# Side-chain variation at the interface of a minibinder with SmI1 / Knr4

The starting design is a helical minibinder of 70 residues that rests its first and third helices against SmI1 / Knr4, a protein from the Terrabacteria group. All structures and outcomes described here come from computation, and none reflects a measurement of binding.

Target sequence, possibly a single domain of the protein: MLPIHNSYTANPPATDHQIVHIEHRLNCQLPSAYTLVLKESNGLSFTNGVFIYGTEEVIERNQTWEVEEYAKGYIAIGDDSGGMVFLMNIKAEDYRVLAVDSGDMNPEHATLITCDFYKWLQEGCQY

Starting binder sequence: QLTIREQTDLGMKRIRKQLHKGEGNDEKSLAITNELIKEVKEKMPKGEVADNMLKSLFRIKKTLEALIAQ

Here is the predicted structure of the unmutated complex.
Amino acid sequence: MLPIHNSYTANPPATDHQIVHIEHRLNCQLPSAYTLVLKESNGLSFTNGVFIYGTEEVIERNQTWEVEEYAKGYIAIGDDSGGMVFLMNIKAEDYRVLAVDSGDMNPEHATLITCDFYKWLQEGCQY
Amino acid sequence: QLTIREQTDLGMKRIRKQLHKGEGNDEKSLAITNELIKEVKEKMPKGEVADNMLKSLFRIKKTLEALIAQ
């Protein structure tokens, strides 16, 4: 259950069809931690400006950030409503979240902000 | 007419291209950044979202000023 701090707005769960659709469009299997969150809430909006993409946003946001070009092997799963983008490695067992400036997008310049995506969400996405 | 978010997205794209390939006009990008800072301060409600956007725009500004000084 996500809300420990009650600092976010939730959405109805994503369906399996919605998740399969975005995996097809992004040509990847989503990190399992991100899939788990989508099935609990299809996107999240936090009071500190952090926005976790749902199935209706993730394709467009990854295109806008040019993730395929500058951060191949990653997926953008959120941003801070400013210029900080949150990346996850496309591996089923990788729960880490990196933060990178959207004016850079290079994962080698990113900062590790948590080793546990779900716990980070439960704590209100402090970074 | 572009929203503030769309304007920021385009500005970040120009900076990203500059940082990786050096193909942009840094002074024009700085002018756009300064205009975005002004618009965020004038048009966005005070709060965390506006603060996050300003932090990013000031970081972009610092990067562009450093590039221009080269």

On the binder's first helix, Arg5 and Asp9 form salt bridges with target Asp79 and Arg61, respectively. Binder Met12, Ile15, Arg16, Leu19 and His20 follow the target loop that runs from Ser102 through Met105. On the third helix, Val49, Asn52, Met53 and Ser56 lie along target Asp80 to Gly83, and Arg59 pairs with target Asp101. Each trial alters the parent sequence, meaning the best design up to that point, and is judged against it.

## Contacts with the target loops

The first trial changes binder histidine 20 to tyrosine and arginine 59 to alanine, and predicted binding is reduced. His20 touches target Tyr70 and Asn106 and hydrogen bonds to the Asp104 backbone, whereas tyrosine, in a shifted pose, leans on Asp104 and bonds to His109. Alanine gives up the salt bridge to target Asp101. Either mutation could account for the decline.

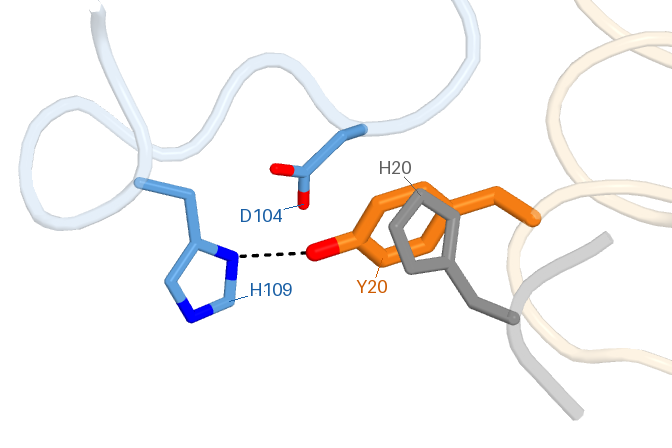
Histidine 20 to tyrosine near target Asp104 and His109, with the old binder overlaid on the new pose, the old side chain gray, the new one orange and target residues blue. Throughout, dashed lines are the polar contacts of just the one model drawn; the text goes by what most predictions agree on, which may be fewer bonds.

Changing binder arginine 16 to valine together with serine 56 to asparagine is predicted to weaken binding greatly. In the parent sequence, Arg16 pairs with target Glu66 and reaches across Trp65, Tyr70 and Ser102 to Met105, while Ser56 hydrogen bonds to the target's Gly83 backbone. The variant cannot be placed reliably. Lost reach at one position and added bulk at the other are both plausible causes.

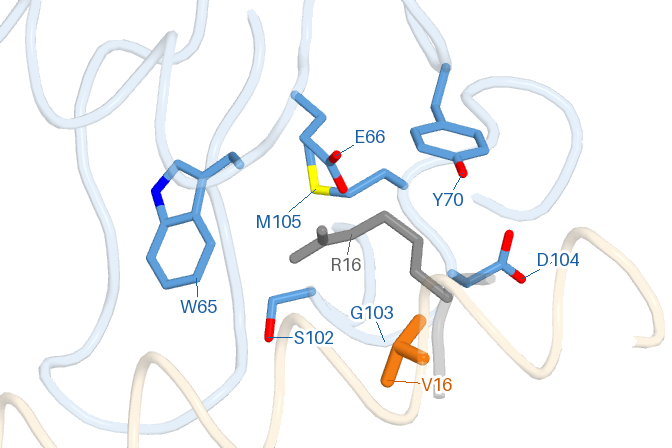
Arginine 16 to valine, overlaid on the earlier pose, among target Trp65, Glu66, Tyr70 and Ser102 to Met105.

The next trial, binder histidine 20 to glutamate, is predicted to be severely damaging. No dependable bound arrangement emerges. Because histidine sits beside target Asp104, a reasonable inference is that glutamate both removes a hydrogen bond donor and brings negative charge to an already acidic loop.

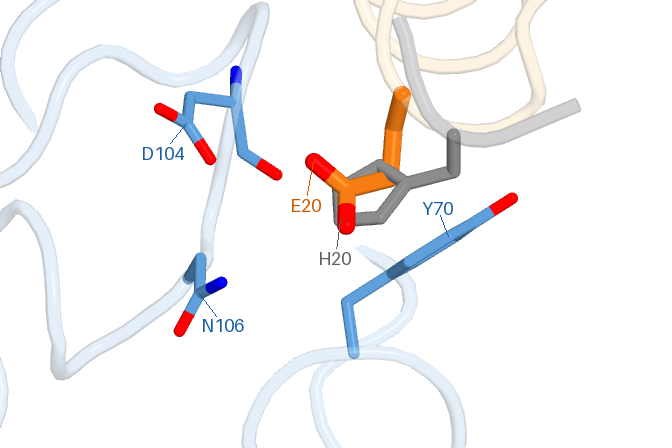
Histidine 20 to glutamate, overlaid on the earlier pose, beside target Tyr70, Asp104 and Asn106.

## The second helix and the polar contacts

Mutation of binder glutamate 35 to aspartate is predicted to strengthen binding, and the variant becomes the parent sequence. This position lies on the second helix, where neither side chain makes a lasting contact with the target. The contacts therefore do not explain the gain.

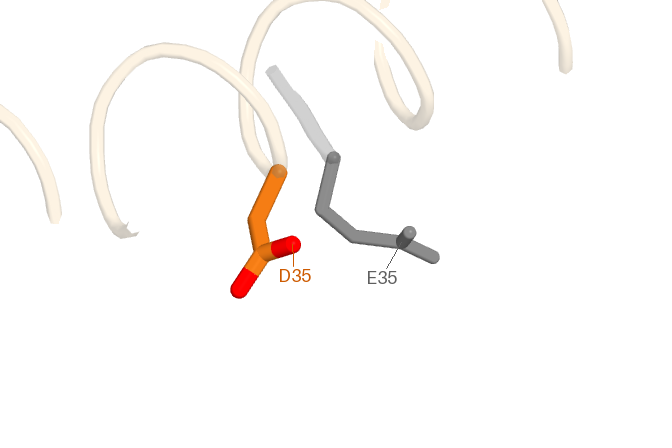
Glutamate 35 to aspartate, with the old binder overlaid on the new pose and no target residue near enough to draw.

When binder aspartate 9 is changed to arginine, predicted binding is sharply reduced. Aspartate forms a salt bridge with Arg61 and touches Thr64, both on a target helix. With arginine, the binder's position becomes uncertain, probably because an attractive pair is replaced by two neighbouring positive charges.

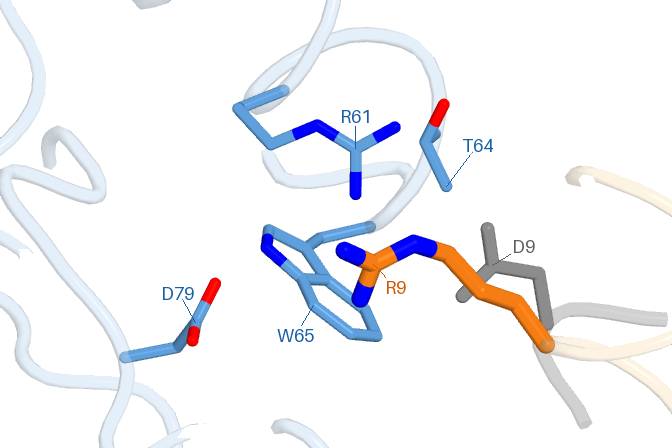
Aspartate 9 to arginine near target Arg61, Thr64, Trp65 and Asp79.

Changing binder histidine 20 to lysine is predicted to weaken binding. Lysine lies against target Asp101 and Asp104 but does not reproduce histidine's backbone hydrogen bond or its contact with Tyr70. The binder shifts, drawing its Met12 away from target Ser102 and Gly103. Positive charge appears less disruptive here than negative charge, yet seems no substitute for histidine's shape and bonding geometry.

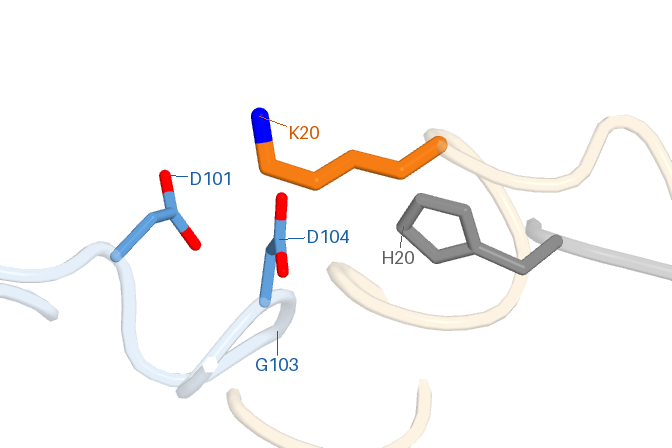
Histidine 20 to lysine near target Asp101, Gly103 and Asp104, with the old binder overlaid on the new pose.

On the third helix, serine 56 to glutamate is predicted to be highly damaging. In the current parent sequence, the serine sits against target Gly83 and hydrogen bonds to Asp101. The variant has no trustworthy placement, which suggests that a longer, acidic side chain crowds this site and repels the aspartate.

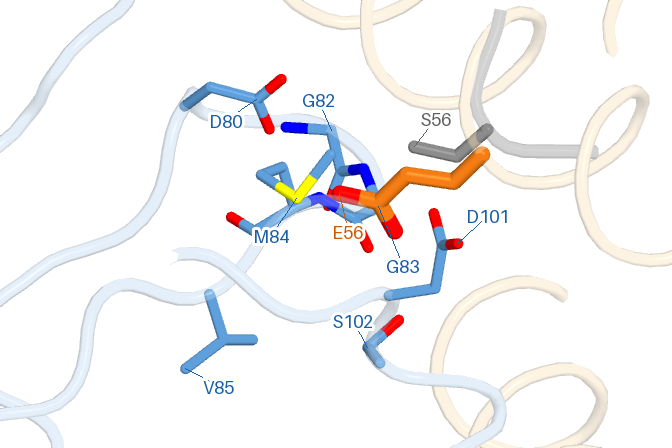
Serine 56 to glutamate, overlaid on the earlier pose, with target neighbours including Gly82, Gly83 and Asp101.

## Along the first helix

With binder threonine 8 changed to asparagine, predicted binding is improved, and the mutation is carried forward. Threonine has no persistent partner, whereas asparagine hydrogen bonds to the backbone of target Gly82, presumably because its amide reaches farther. Elsewhere, binder His20 gains a hydrogen bond to target Asp104 and binder Lys21 pairs with target Glu69, although the salt bridge from binder Arg5 to target Asp79 is lost.

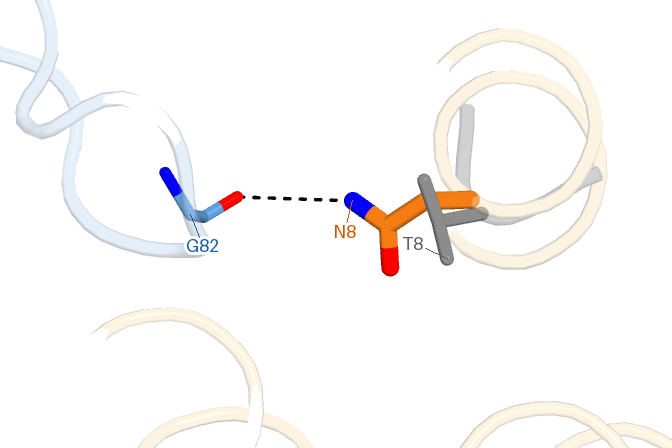
Threonine 8 to asparagine beside target Gly82.

The following trial combines binder aspartate 9 to tyrosine with lysine 13 to tyrosine, and is predicted to weaken binding. Tyr9 rests against target Thr64 and Trp65 but cannot form the salt bridge with Arg61. Tyr13 only grazes target Glu66, which the lysine contacts more fully. Aromatic surface seems a poor exchange for complementary charge, though the two mutations are not separated.

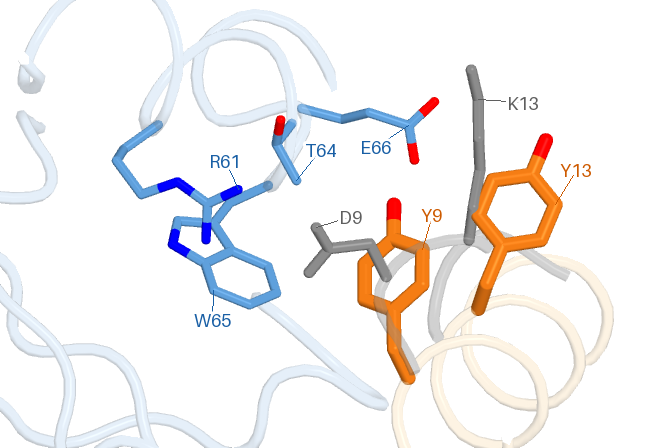
Aspartate 9 to tyrosine and lysine 13 to tyrosine, facing target Arg61, Thr64, Trp65 and Glu66.

Mutation of binder leucine 19 to arginine greatly reduces predicted binding. Leucine makes only marginal contact with target Gly103, while arginine bonds to that residue's backbone, touches Asp104 and forms a salt bridge with Asp101. However, binder Asn8, Met12 and His20 lose contacts with target Gly82, Gly103 and Asp104, respectively. A locally attractive side chain may thus cost more along the helix than it contributes.

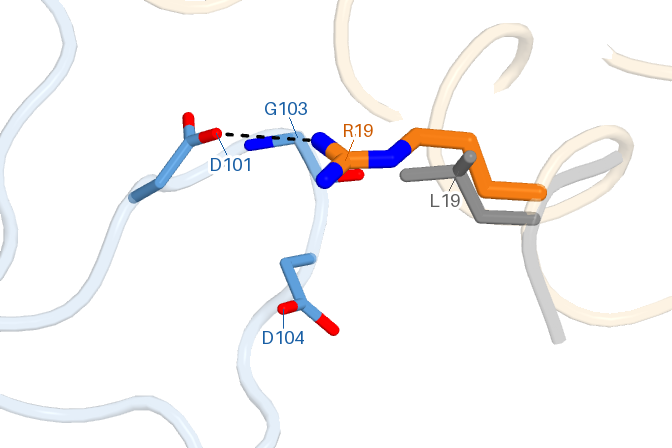
Leucine 19 to arginine near target Asp101, Gly103 and Asp104.

## The acidic patch and the interface rim

Changing binder arginine 59 to glutamate and isoleucine 60 to tyrosine is predicted to be strongly damaging. The salt bridge to target Asp101 disappears, leaving a like charge at its edge. Isoleucine brushes target Asp101 and Gly103, whereas tyrosine meets Asp104 and His109. The binder also shifts, and its Asn8 releases target Gly82. Charge reversal is a likely cause, but the larger ring may contribute.

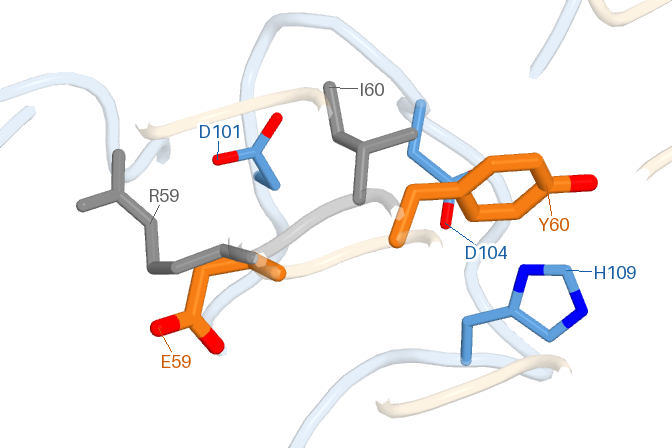
Arginine 59 to glutamate and isoleucine 60 to tyrosine near target Asp101, Asp104 and His109, with the old binder overlaid on the new pose.

For binder arginine 5 to glutamine with arginine 14 to tyrosine, predicted binding is reduced. Arg5 only skims target Ser81 in the parent sequence, while Gln5 meets target Asp101 in a different binding arrangement. Position 14 has no stable target contact in either form. These local contacts do not explain why the binder moves.

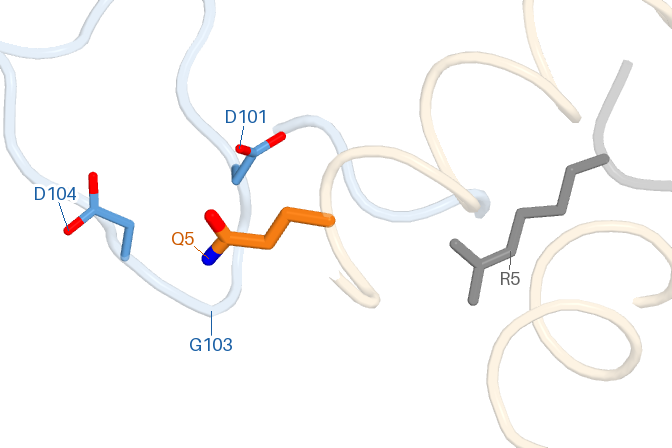
Arginine 5 to glutamine near target Asp101, Gly103 and Asp104, with the old binder overlaid on the new pose.

Mutation of binder glutamate 48 to aspartate is predicted to be tolerated, with binding essentially unchanged, and the parent sequence is kept. Both side chains touch target Asn48 from the third helix. With charge and partner preserved, length appears to matter little here.

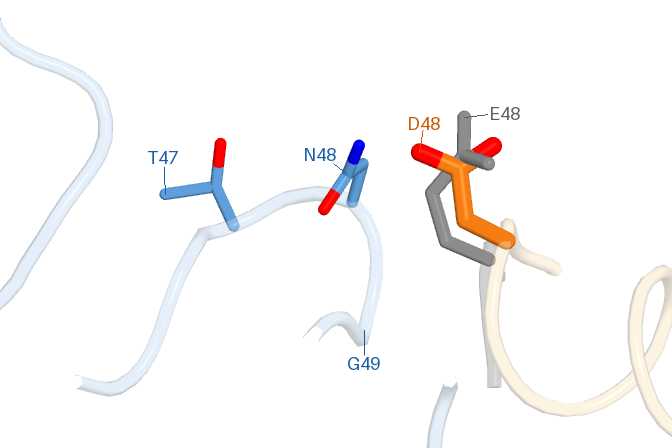
Glutamate 48 to aspartate beside target Thr47, Asn48 and Gly49.

## Across the first and third helices

Binder arginine 16 to valine, now tried alone, is predicted to weaken binding. Valine still touches target Tyr70 and Gly103 to Met105, but loses Trp65, the Glu66 salt bridge and hydrogen bonds to the Thr64 and Ser102 backbones. Arginine's value seems to lie in both its length and its charged tip. The penalty is smaller than when serine 56 to asparagine accompanies it, hinting that asparagine adds harm, although the parent sequences differ.

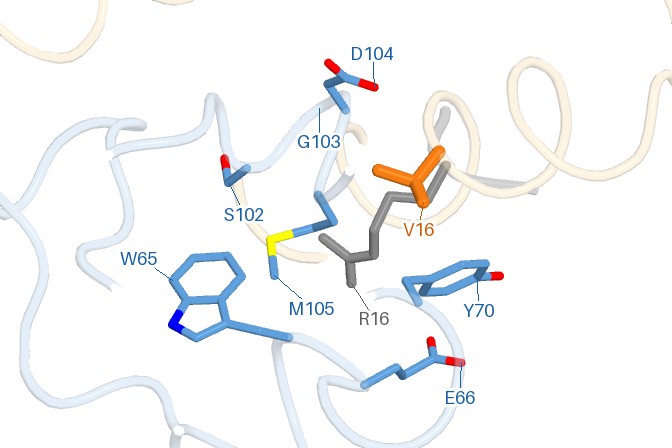
Arginine 16 to valine among target Trp65, Glu66, Tyr70 and Ser102 to Met105.

Combining binder asparagine 8 to isoleucine with valine 49 to phenylalanine is predicted to weaken binding substantially. The isoleucine side chain cannot hydrogen bond to target Gly82 and finds no steady alternative. Phenylalanine keeps valine's contact with target Ser81 and adds Gly49. The result agrees with a useful role for Asn8, but a cost from the bulky ring cannot be excluded.

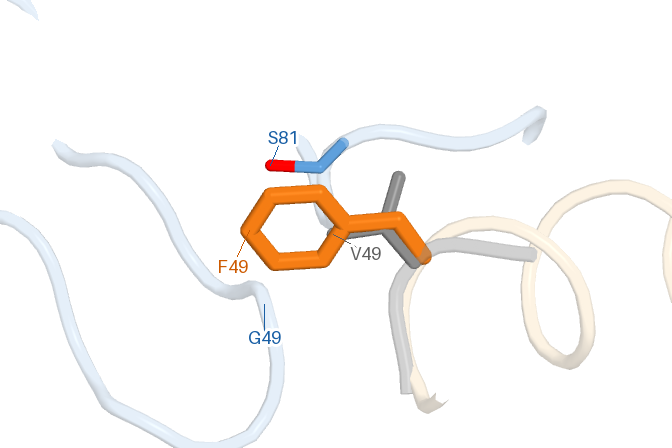
Valine 49 to phenylalanine beside target Gly49 and Ser81.

Changing binder methionine 12 to lysine and asparagine 52 to threonine is predicted to be advantageous, and both mutations are retained. Lysine preserves methionine's contacts with target Ser102 and Gly103 and adds a hydrogen bond to Ser102. Threonine gives up asparagine's bonds to the target backbone at Asn48 and Asp80. In the shifted pose, binder Arg16 gains a backbone hydrogen bond with target Gly103, while binder Asn8 and His20 lose their bonds to the target backbone. A long side chain with a polar tip plausibly suits position 12, but neither mutation can be credited alone.

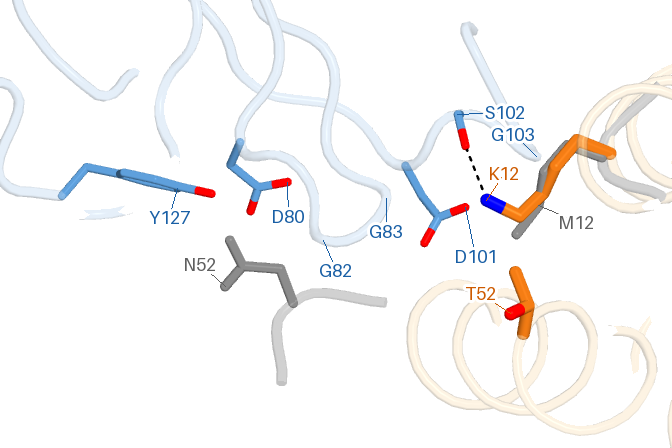
Methionine 12 to lysine and asparagine 52 to threonine, with target neighbours including Asp80, Gly82, Ser102 and Gly103.

## The interface as a whole

The best design of the series differs from the start by Asn8, Lys12, Asp35 and Thr52. Its predicted binding is greatly improved, and its interface is modelled with confidence.

Final binder sequence: QLTIREQNDLGKKRIRKQLHKGEGNDEKSLAITNDLIKEVKEKMPKGEVADTMLKSLFRIKKTLEALIAQ

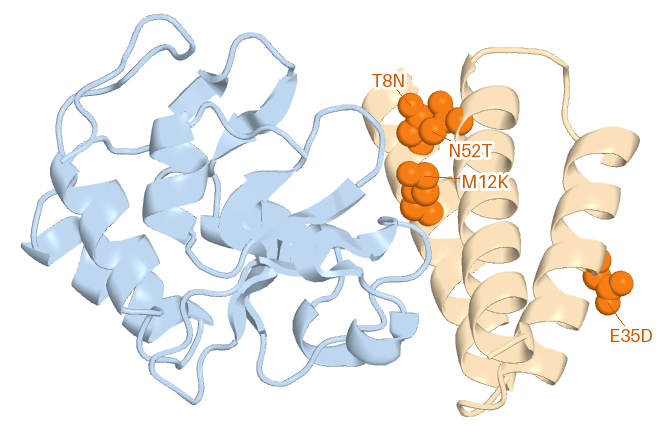
The final complex, with the target pale blue, the binder pale orange and side chains that differ from the start as orange spheres.

The predictions favor a first helix that matches the target's charges and bonds to its exposed backbone. Binder position 9 calls for an acid opposite target Arg61, and position 16 for an arginine spanning target Glu66 and the Ser102 loop. Histidine is preferred among the residues tried at position 20. Asparagine is favored at position 8, although its bond to target Gly82 is absent from the final model, and lysine at position 12 is supported in combination with Thr52.

On the third helix, the predictions favor a small polar residue at position 56 and arginine at position 59, both engaging target Asp101. Binder Ile60 lies against the same patch, and binder Thr63, Leu64 and Leu67 cover target His109, though these three are untested. Position 48 accepts either acid.

The changes to avoid, according to these predictions, are acids at binder positions 20, 56 and probably 59, arginine at positions 9 or 19, and a short hydrophobic residue at position 16. New contacts from a larger side chain need to be weighed against those lost elsewhere along the helices.